# Reshaping a minibinder against the AbiEii toxin

The surface we are looking at runs from a helix and its adjoining loop, across several strands, to another helical patch. It belongs to our target, the nucleotidyl transferase AbiEii toxin of a type IV toxin-antitoxin system.

Here is the target: MINSEFVSILKLLNERLESRDINWAITGSTNFALQGLAYEPNDIDIQTNQKGAYEIESLFKVYIRRPVSYSSNGSIRSHFGEMVINGVTVEIIGDIEKLVDGEWEKAPNLNEIIELINVVNLKLPVLSLEYEIEAYRKLGREDKAELLFKHLRNMDN

And here is our starting minibinder, 90 residues long: QSSSSSSEEEDEEYDEELRAVSRELSRRVAEAVARSGDREGAAELQAMMAEVLRDVAEGRDPDEIKEKIRAVNMRLFEFEGPGEPPRWFQ

Predicted structure:
């Protein structure tokens, strides 16, 4: 599912962020692929908090394509930056908030939604699929939520 | 003492990372320059990139090279202008 290029980038991320006081997790299509969905992700997405976003920017400063700053598209807002590692875009998303029924929802407590999974002898922090499903539903992306939900039910079998 | 020899191994490892980063950044600069009609901005960016490549080849101080790489990245971001908005959950 995930090619060796992505694995080496995830290893680099894990090596530099491990042992630091940074809460972070893999999210988005890379997370889905790591958890067994038939995806070939085009980029890597990382969720963290505000402090973590700027610390990651510093630790990976040679790779930064887009500096971390507070950004919004009207329905999602976060501290947001981008880096490019070996030709792969890695998004940094700190304290993500979503507009739900006209109100901005507080950023999640990462400690409550992070799971550790084993991938090629790496312990990687990922967001739980349950959280990802609920996040898509809150954004009105029922198609994505249903896809993940069906996968999650199949894992139970 | 034998413990001092390990710093030379770290120097060789940084060389490989900086070389790889510099090659990738050089490719991105070339692509941006090829798409742009801003001749003066392109020349400045190319000169900055050339300095990084020379410093890496000469084995100069890695911390100075990293700051120059950061400077190229920031100038490249300005040169390309505002891109698409962030595409969270896409």
């Amino acid at each position: 599912m995930i090619n060796s290029e992505f694995v080496s980038i995830l290893k680099l991320l894990n090596e530099r962020l491990e042992s630091r006081d940074i809460n972070w997790a893999i999210t988005g299509s890379t997370n889905f692929a790591l958890q067994g969905l038939a995806y070939e992700p085009n980029d890597i997405d990382i969720q963290t908090n505000q402090k973590g976003a700027y610390e990651i920017e510093s630790l990976f400063k040679v790779y930064i394509r887009r500096p971390v700053s507070y950004s919004s598209n009207g329905s999602i807002r976060s501290h947001f930056g981008e880096m490019v590692i070996n030709g792969v875009t890695v998004e940094i998303i700190g304290d993500i908030e979503k507009l739900v029924d006209g109100e901005w929802e507080k950023a999640p407590n990462l400690n409550e939604i992070i799971e550790l999974i084993n991938v090629v002898n790496l312990k990687l922090p990922v967001l739980s699929l349950e959280y990802e499903i609920e996040a898509y539903r809150k954004l009105g992306r029922e198609d994505k939520a249903e896809l993940l939900f069906k996968h999650l039910r199949n894992m139970d079998n | 003492q034998s413990s001092s020899s390990s710093s030379e191994e770290e120097d060789e490892e940084y060389d490989e990372e900086l070389r790889a980063v510099s090659r990738e950044l050089s490719r991105r600069v070339a692509e941006a320059v090829a798409r742009s009609g801003d001749r003066e901005g392109a020349a400045e960016l190319q000169a900055m990139m050339a300095e990084v490549l020379r410093d890496v080849a000469e084995g100069r101080d890695p911390d100075e090279i990293k700051e120059k790489i950061r400077a190229v990245n920031m100038r490249l971001f300005e040169f390309e202008g505002p891109g698409e908005p962030p595409r969270w959950f896409q």

The binder's first and third helices meet the target around its Lys61 to Pro67 stretch, while a loop at the binder's tail reaches over the strands. A script picks the replacements, and each step applies them to the template, meaning the best design so far. Every structure and every shift in binding here is computed, and none has been checked by experiment.

## 1. R28K

When R28K is introduced into the template, predicted binding is greatly weakened. In the first helix, the binder's Arg28 rests against target Arg65 despite their like charges. With lysine, the binder cannot be placed reliably. Both side chains are positive, so arginine's flat guanidinium group may matter more than its charge.

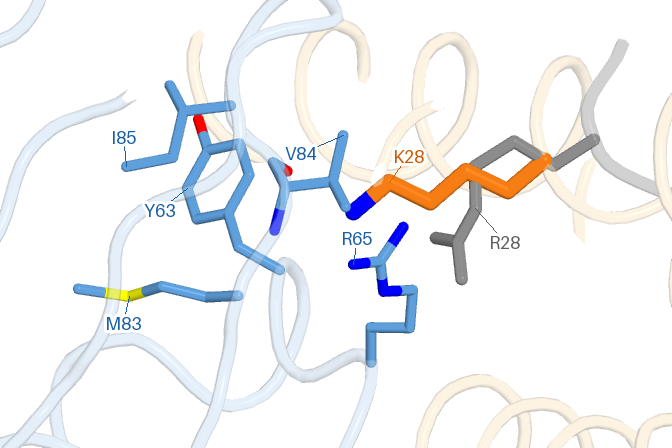
R28K laid onto the earlier pose, with the old side chain gray, the new one orange, and target residues including Tyr63 and Arg65 blue. These views use one predicted model apiece and draw its polar contacts as dashes; some don't hold up in repeat predictions, and the text doesn't count them.

## 2. R70Y

Against the target, the R70Y form is predicted to perform better than the template. The binder's Arg70, in the third helix, leans on target Lys61. Tyrosine keeps that contact, reaches target Ile64 and hydrogen-bonds to target Glu57, although binder Arg28 loses its packing. A neutral ring plausibly suits a spot beside a lysine better than another positive charge does. We carry R70Y forward.

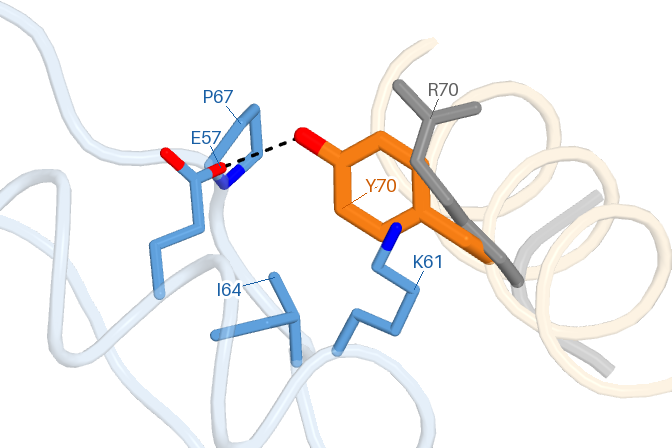
R70Y with target Glu57, Lys61, Ile64 and Pro67.

## 3. S22A/Y70R/W88Y

According to the prediction, S22A/Y70R/W88Y binds far worse than the template, and no dependable pose emerges. Binder Ser22 has no steady partner, Y70R undoes our gain, and the tail's Trp88 normally spreads over target Ile76, Phe80 and Ile93 while hydrogen-bonding to target Ser78. Tyrosine may cover that patch less well, but we cannot apportion the blame.

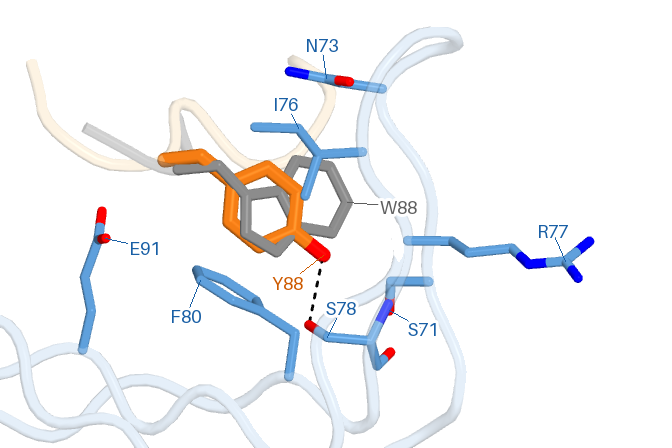
W88Y with target residues including Ile76, Ser78 and Phe80.

## 4. N73M

Variant N73M behaves in the model as a severely compromised binder. From the third helix, the binder's Asn73 hydrogen-bonds to the backbone of target Val62 and Ile64. Methionine has no side-chain amide to do that job, which probably explains why no convincing complex appears.

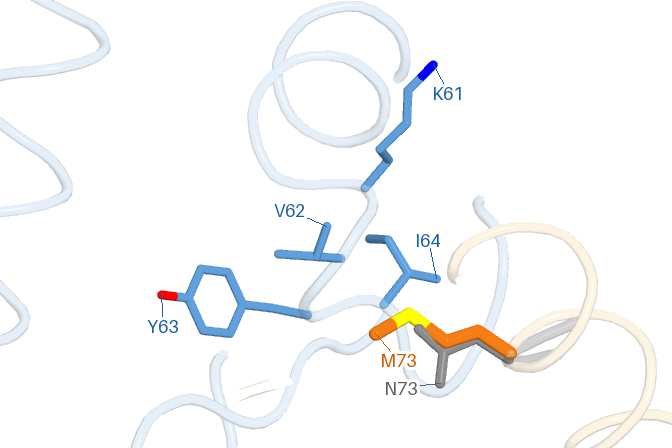
N73M laid onto the earlier pose, beside target Lys61 through Ile64.

## 5. E24Q

With E24Q, this binder is expected to grip the target about the same. Glu24, in the binder's first helix, has no lasting contact, whereas glutamine hydrogen-bonds to target Asn86. Binder Arg28 also no longer sits close to target Arg65. The new bond may simply replace one to water, and we keep the template.

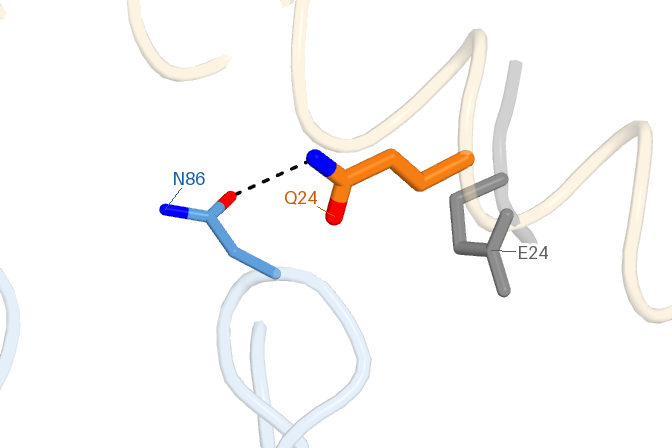
E24Q with target Asn86.

## 6. E67K/F77Y/R87N

The E67K/F77Y/R87N variant is predicted to bind worse. Binder Glu67 forms a salt bridge with target Lys61, and lysine gives that up. Tyrosine at 77 lies against target Arg66 and Pro67, just as phenylalanine does. The tail loses the glancing contacts of its Arg87, and binder Tyr70 slips off target Ile64. The charge reversal is a reasonable suspect, though it is not tested alone.

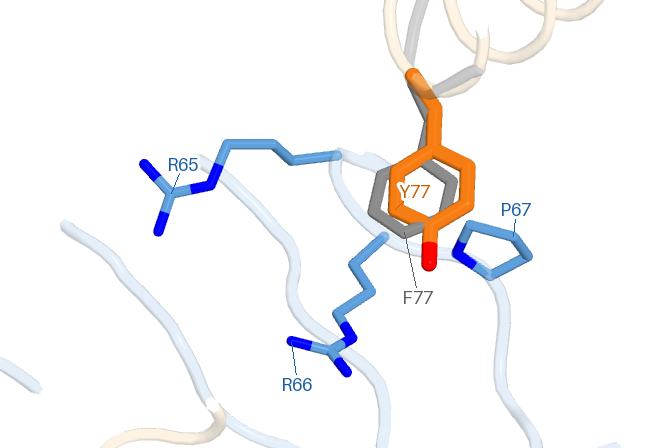
F77Y with target Arg65, Arg66 and Pro67.

## 7. Y70M

When Y70M goes into the template, modelled binding is weakened. Methionine still touches target Lys61, but loses the hydrogen bond to target Glu57 and the contact with target Ile64. Small packing changes elsewhere go both ways. This suggests that tyrosine offers more than neutrality: its ring and hydroxyl seem to fit this site.

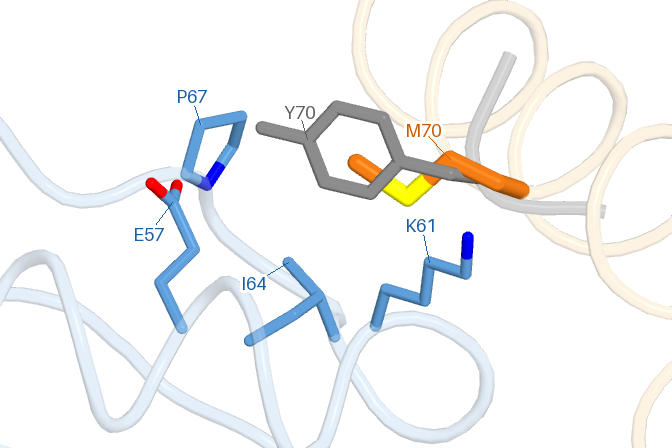
Y70M with target Glu57, Lys61, Ile64 and Pro67.

## 8. E67S/F77R/E80L

Against the target, the E67S/F77R/E80L form is computed to perform far worse, with no trustworthy pose. The binder's third helix gives up Glu67 and Glu80, which pair with target Lys61 and Arg65, and trades a ring for a positive charge beside target Arg66. All three replacements make the binder more positive, which likely suits this basic stretch poorly.

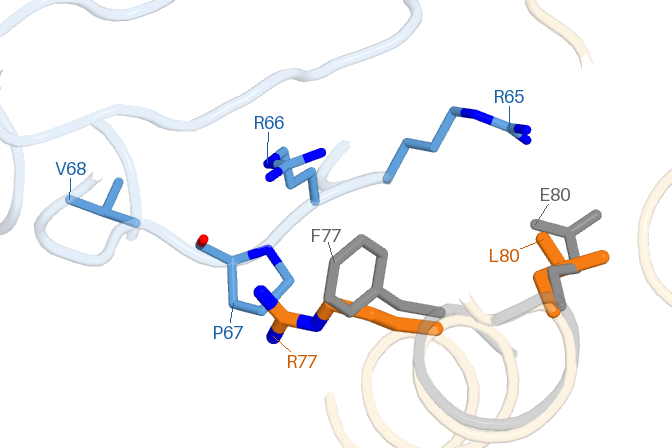
F77R/E80L laid onto the earlier pose, beside target Arg65 through Val68.

## 9. R39P/F77Y/F89Y

According to the prediction, R39P/F77Y/F89Y binds better than the template. Binder position 39, in the second helix, has no steady contact before or after, and the ring at 77 keeps its partners. In the tail, Phe89 touches target Gln47 and Ile96. Tyrosine turns the first contact into a hydrogen bond, keeps the second, and settles against target Ala135, Tyr136 and Leu139. Binder Arg28 also regains its packing.

F89Y is the most visible explanation, but the credit belongs to the set, and all three enter the template.

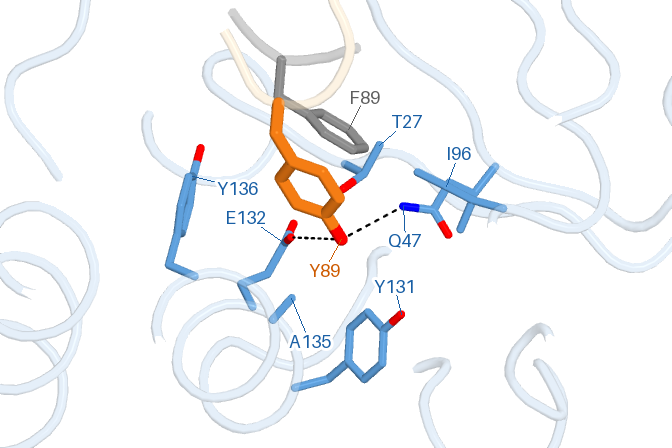
F89Y with target residues including Gln47, Ile96, Ala135 and Tyr136.

## 10. I69F/Y77Q/P86L

Variant I69F/Y77Q/P86L is modelled as a much poorer binder, whose position on the target is uncertain. In the template, binder Ile69 meets target Val62, binder Tyr77 meets target Arg66 and Pro67, and the tail's Pro86 meets target Arg66 and Phe80. Added bulk, a lost ring or a looser tail could each be responsible.

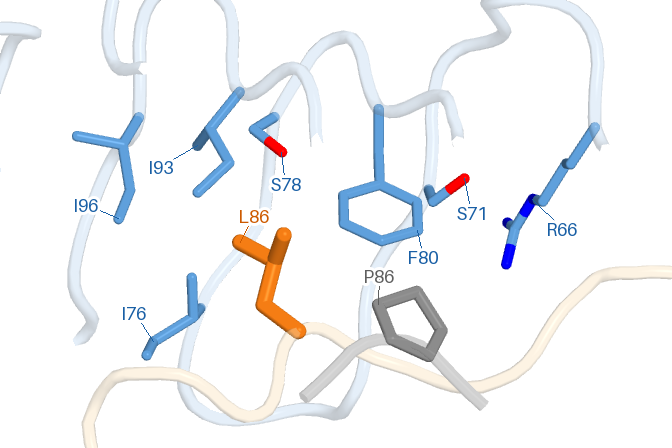
P86L with target residues including Arg66 and Phe80.

## 11. V21T/E67D/Y77V

With V21T/E67D/Y77V, the predicted grip is far worse. Threonine in the first helix still meets target Val62 and Tyr63, and aspartate keeps the salt bridge to target Lys61, though without the packing. Valine at 77 touches target Arg65 in place of Arg66 and Pro67, and binder Trp88 loses target Ile96. Much of the interface survives, so the cost may lie in shorter or more polar side chains fitting less snugly.

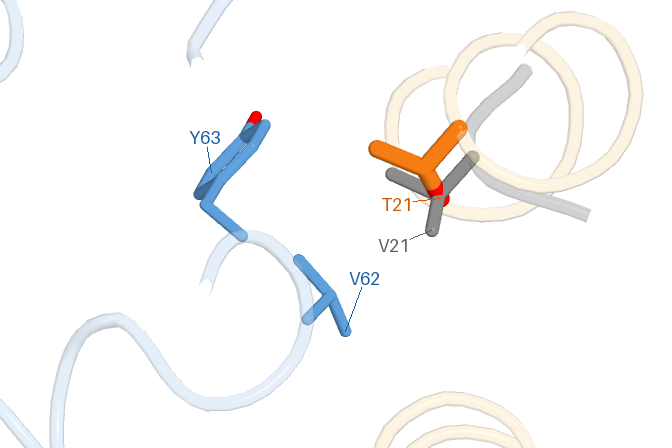
V21T with target Val62 and Tyr63.

## 12. E67K/P85E/W88A

The E67K/P85E/W88A variant is expected to bind worse. The salt bridge to target Lys61 disappears again, and alanine only grazes the strands that tryptophan covers, with no bond to target Ser78. The tail finds other partners: its Glu85 and Pro86 engage the target's Asn73, and its Tyr89 hydrogen-bonds to target Thr27. Those contacts may cushion the loss.

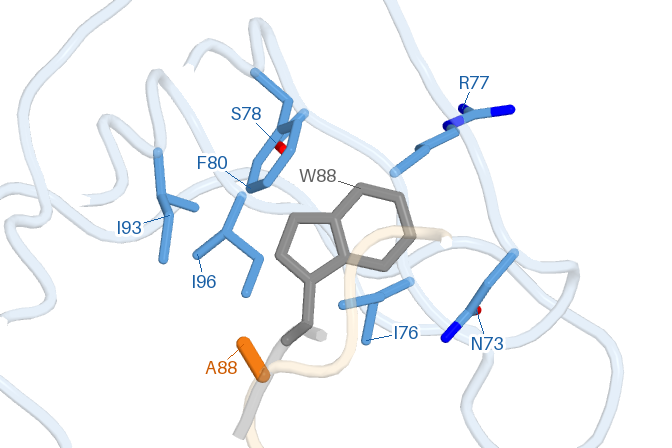
W88A with target residues including Ile76, Ser78, Phe80 and Ile93.

## 13. I69N

When I69N is introduced, computed binding falls sharply. The binder's Ile69 presses on target Val62, while asparagine holds no steady contact. Further along the third helix, Asn73 loses its bond to that valine's backbone and Met74 leaves target Ile64. Binder Arg87 also loses a salt bridge to target Asp43, though binder Tyr77 gains a hydrogen bond to target Arg66. We can infer that hydrophobic packing at 69 helps seat the whole helix.

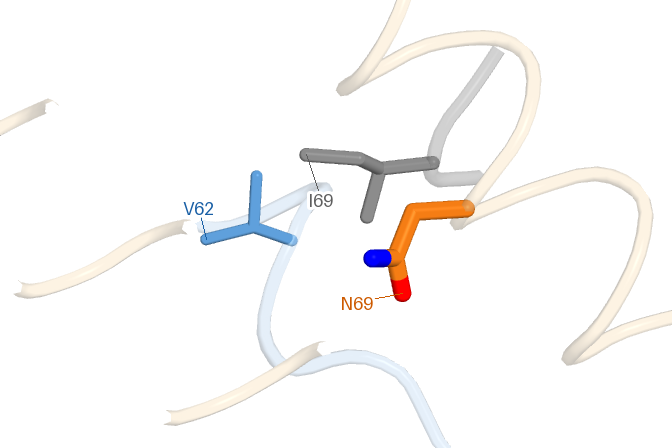
I69N with target Val62.

## 14. L18F/R28E/E84W

Against the target, the L18F/R28E/E84W form performs far worse in the prediction. Yet the first helix looks improved: phenylalanine rests on target Val62, which leucine only brushes, and glutamate turns the like-charge pairing with target Arg65 into a salt bridge. The visible loss is the backbone hydrogen bond between binder Glu84 and target Arg66, a residue the new tryptophan scarcely reaches. These contacts do not readily explain so large a drop.

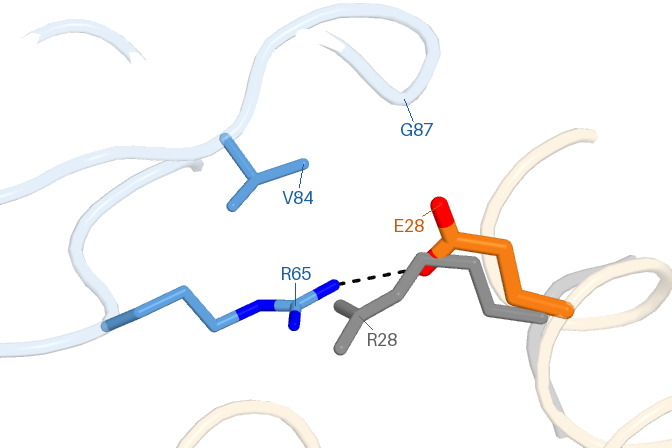
R28E with target Arg65, Val84 and Gly87, the old binder laid onto the new pose.

## 15. K66A/M74L/Q90N

According to the prediction, K66A/M74L/Q90N binds better than the template. Binder position 66 shifts its contact from target Val62 to Lys61. Leucine at 74 keeps target Pro67 but lets go of Ile64, and the binder's last residue stays marginal. Meanwhile, binder Asn73 adds a hydrogen bond to the backbone of target Lys61. Removing a lysine near this basic stretch may let the helix sit better, though no replacement is isolated. We carry all three forward.

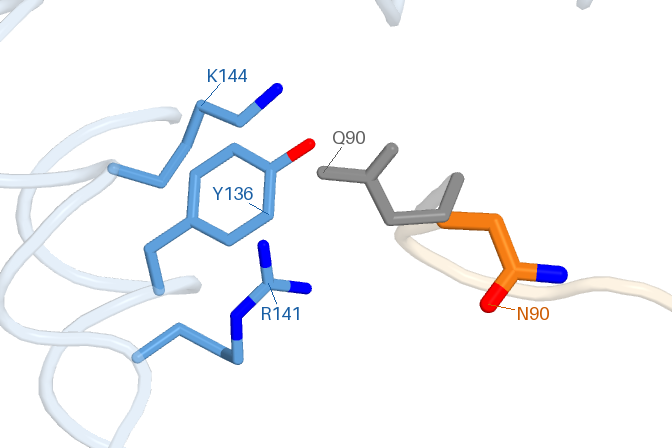
Q90N with target Tyr136, Arg141 and Lys144.

## 16. D11L/E24Q/P85S

Variant D11L/E24Q/P85S behaves as a badly compromised binder in the model. Binder position 11 has no steady contact either way, position 24 only skims the target, and serine loses proline's faint touch on target Arg66. Elsewhere, binder Arg28 leaves target Arg65, and binder Asn73 loses its newest bond. E24Q alone is neutral in an earlier template, so suspicion falls on its companions or the combination, but the local contacts explain little.

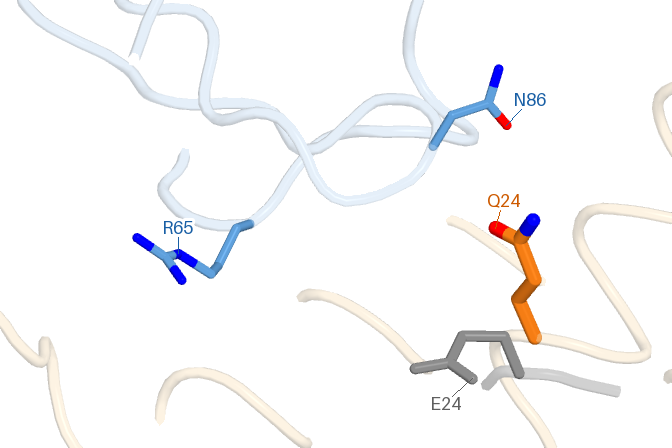
E24Q with target Arg65 and Asn86.

## What this target wants

Our best design comes from step 15. It carries R39P/K66A/R70Y/M74L/F77Y/F89Y/Q90N, has a confidently modelled interface, and is predicted to bind far better than the start.

Here is its sequence: QSSSSSSEEEDEEYDEELRAVSRELSRRVAEAVARSGDPEGAAELQAMMAEVLRDVAEGRDPDEIAEKIYAVNLRLYEFEGPGEPPRWYN

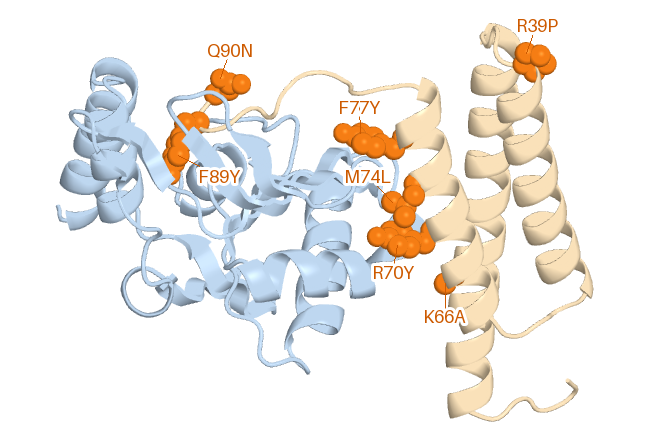
The final complex, with the target pale blue, the binder pale orange, and side chains that differ from the start as orange spheres.

Along the binder's third helix, the predictions favor hydrophobic Ile69 on target Val62, the amide of Asn73 against the target backbone, and Tyr70 reaching target Glu57. Single replacements support each of these, as they do arginine over lysine at binder position 28. The first helix's Glu17 and Val21 also keep their places against target Tyr63, though neither is tested alone.

The remaining evidence comes from combined replacements, so it is less certain. It favors an acidic side chain at binder position 67 facing target Lys61, an aromatic ring at 77, and possibly a small, neutral residue at 66. In the tail, it favors Pro86, the broad ring of Trp88 across the strands, and Tyr89 bonded to target Gln47.

The predictions discourage adding positive charge opposite the target's Lys61, Arg65 and Arg66, making the binder's hydrophobic contacts polar, and shrinking its aromatic rings. They favor keeping this packing and backbone hydrogen bonding intact, since a new salt bridge or hydrogen bond does not by itself ensure a gain.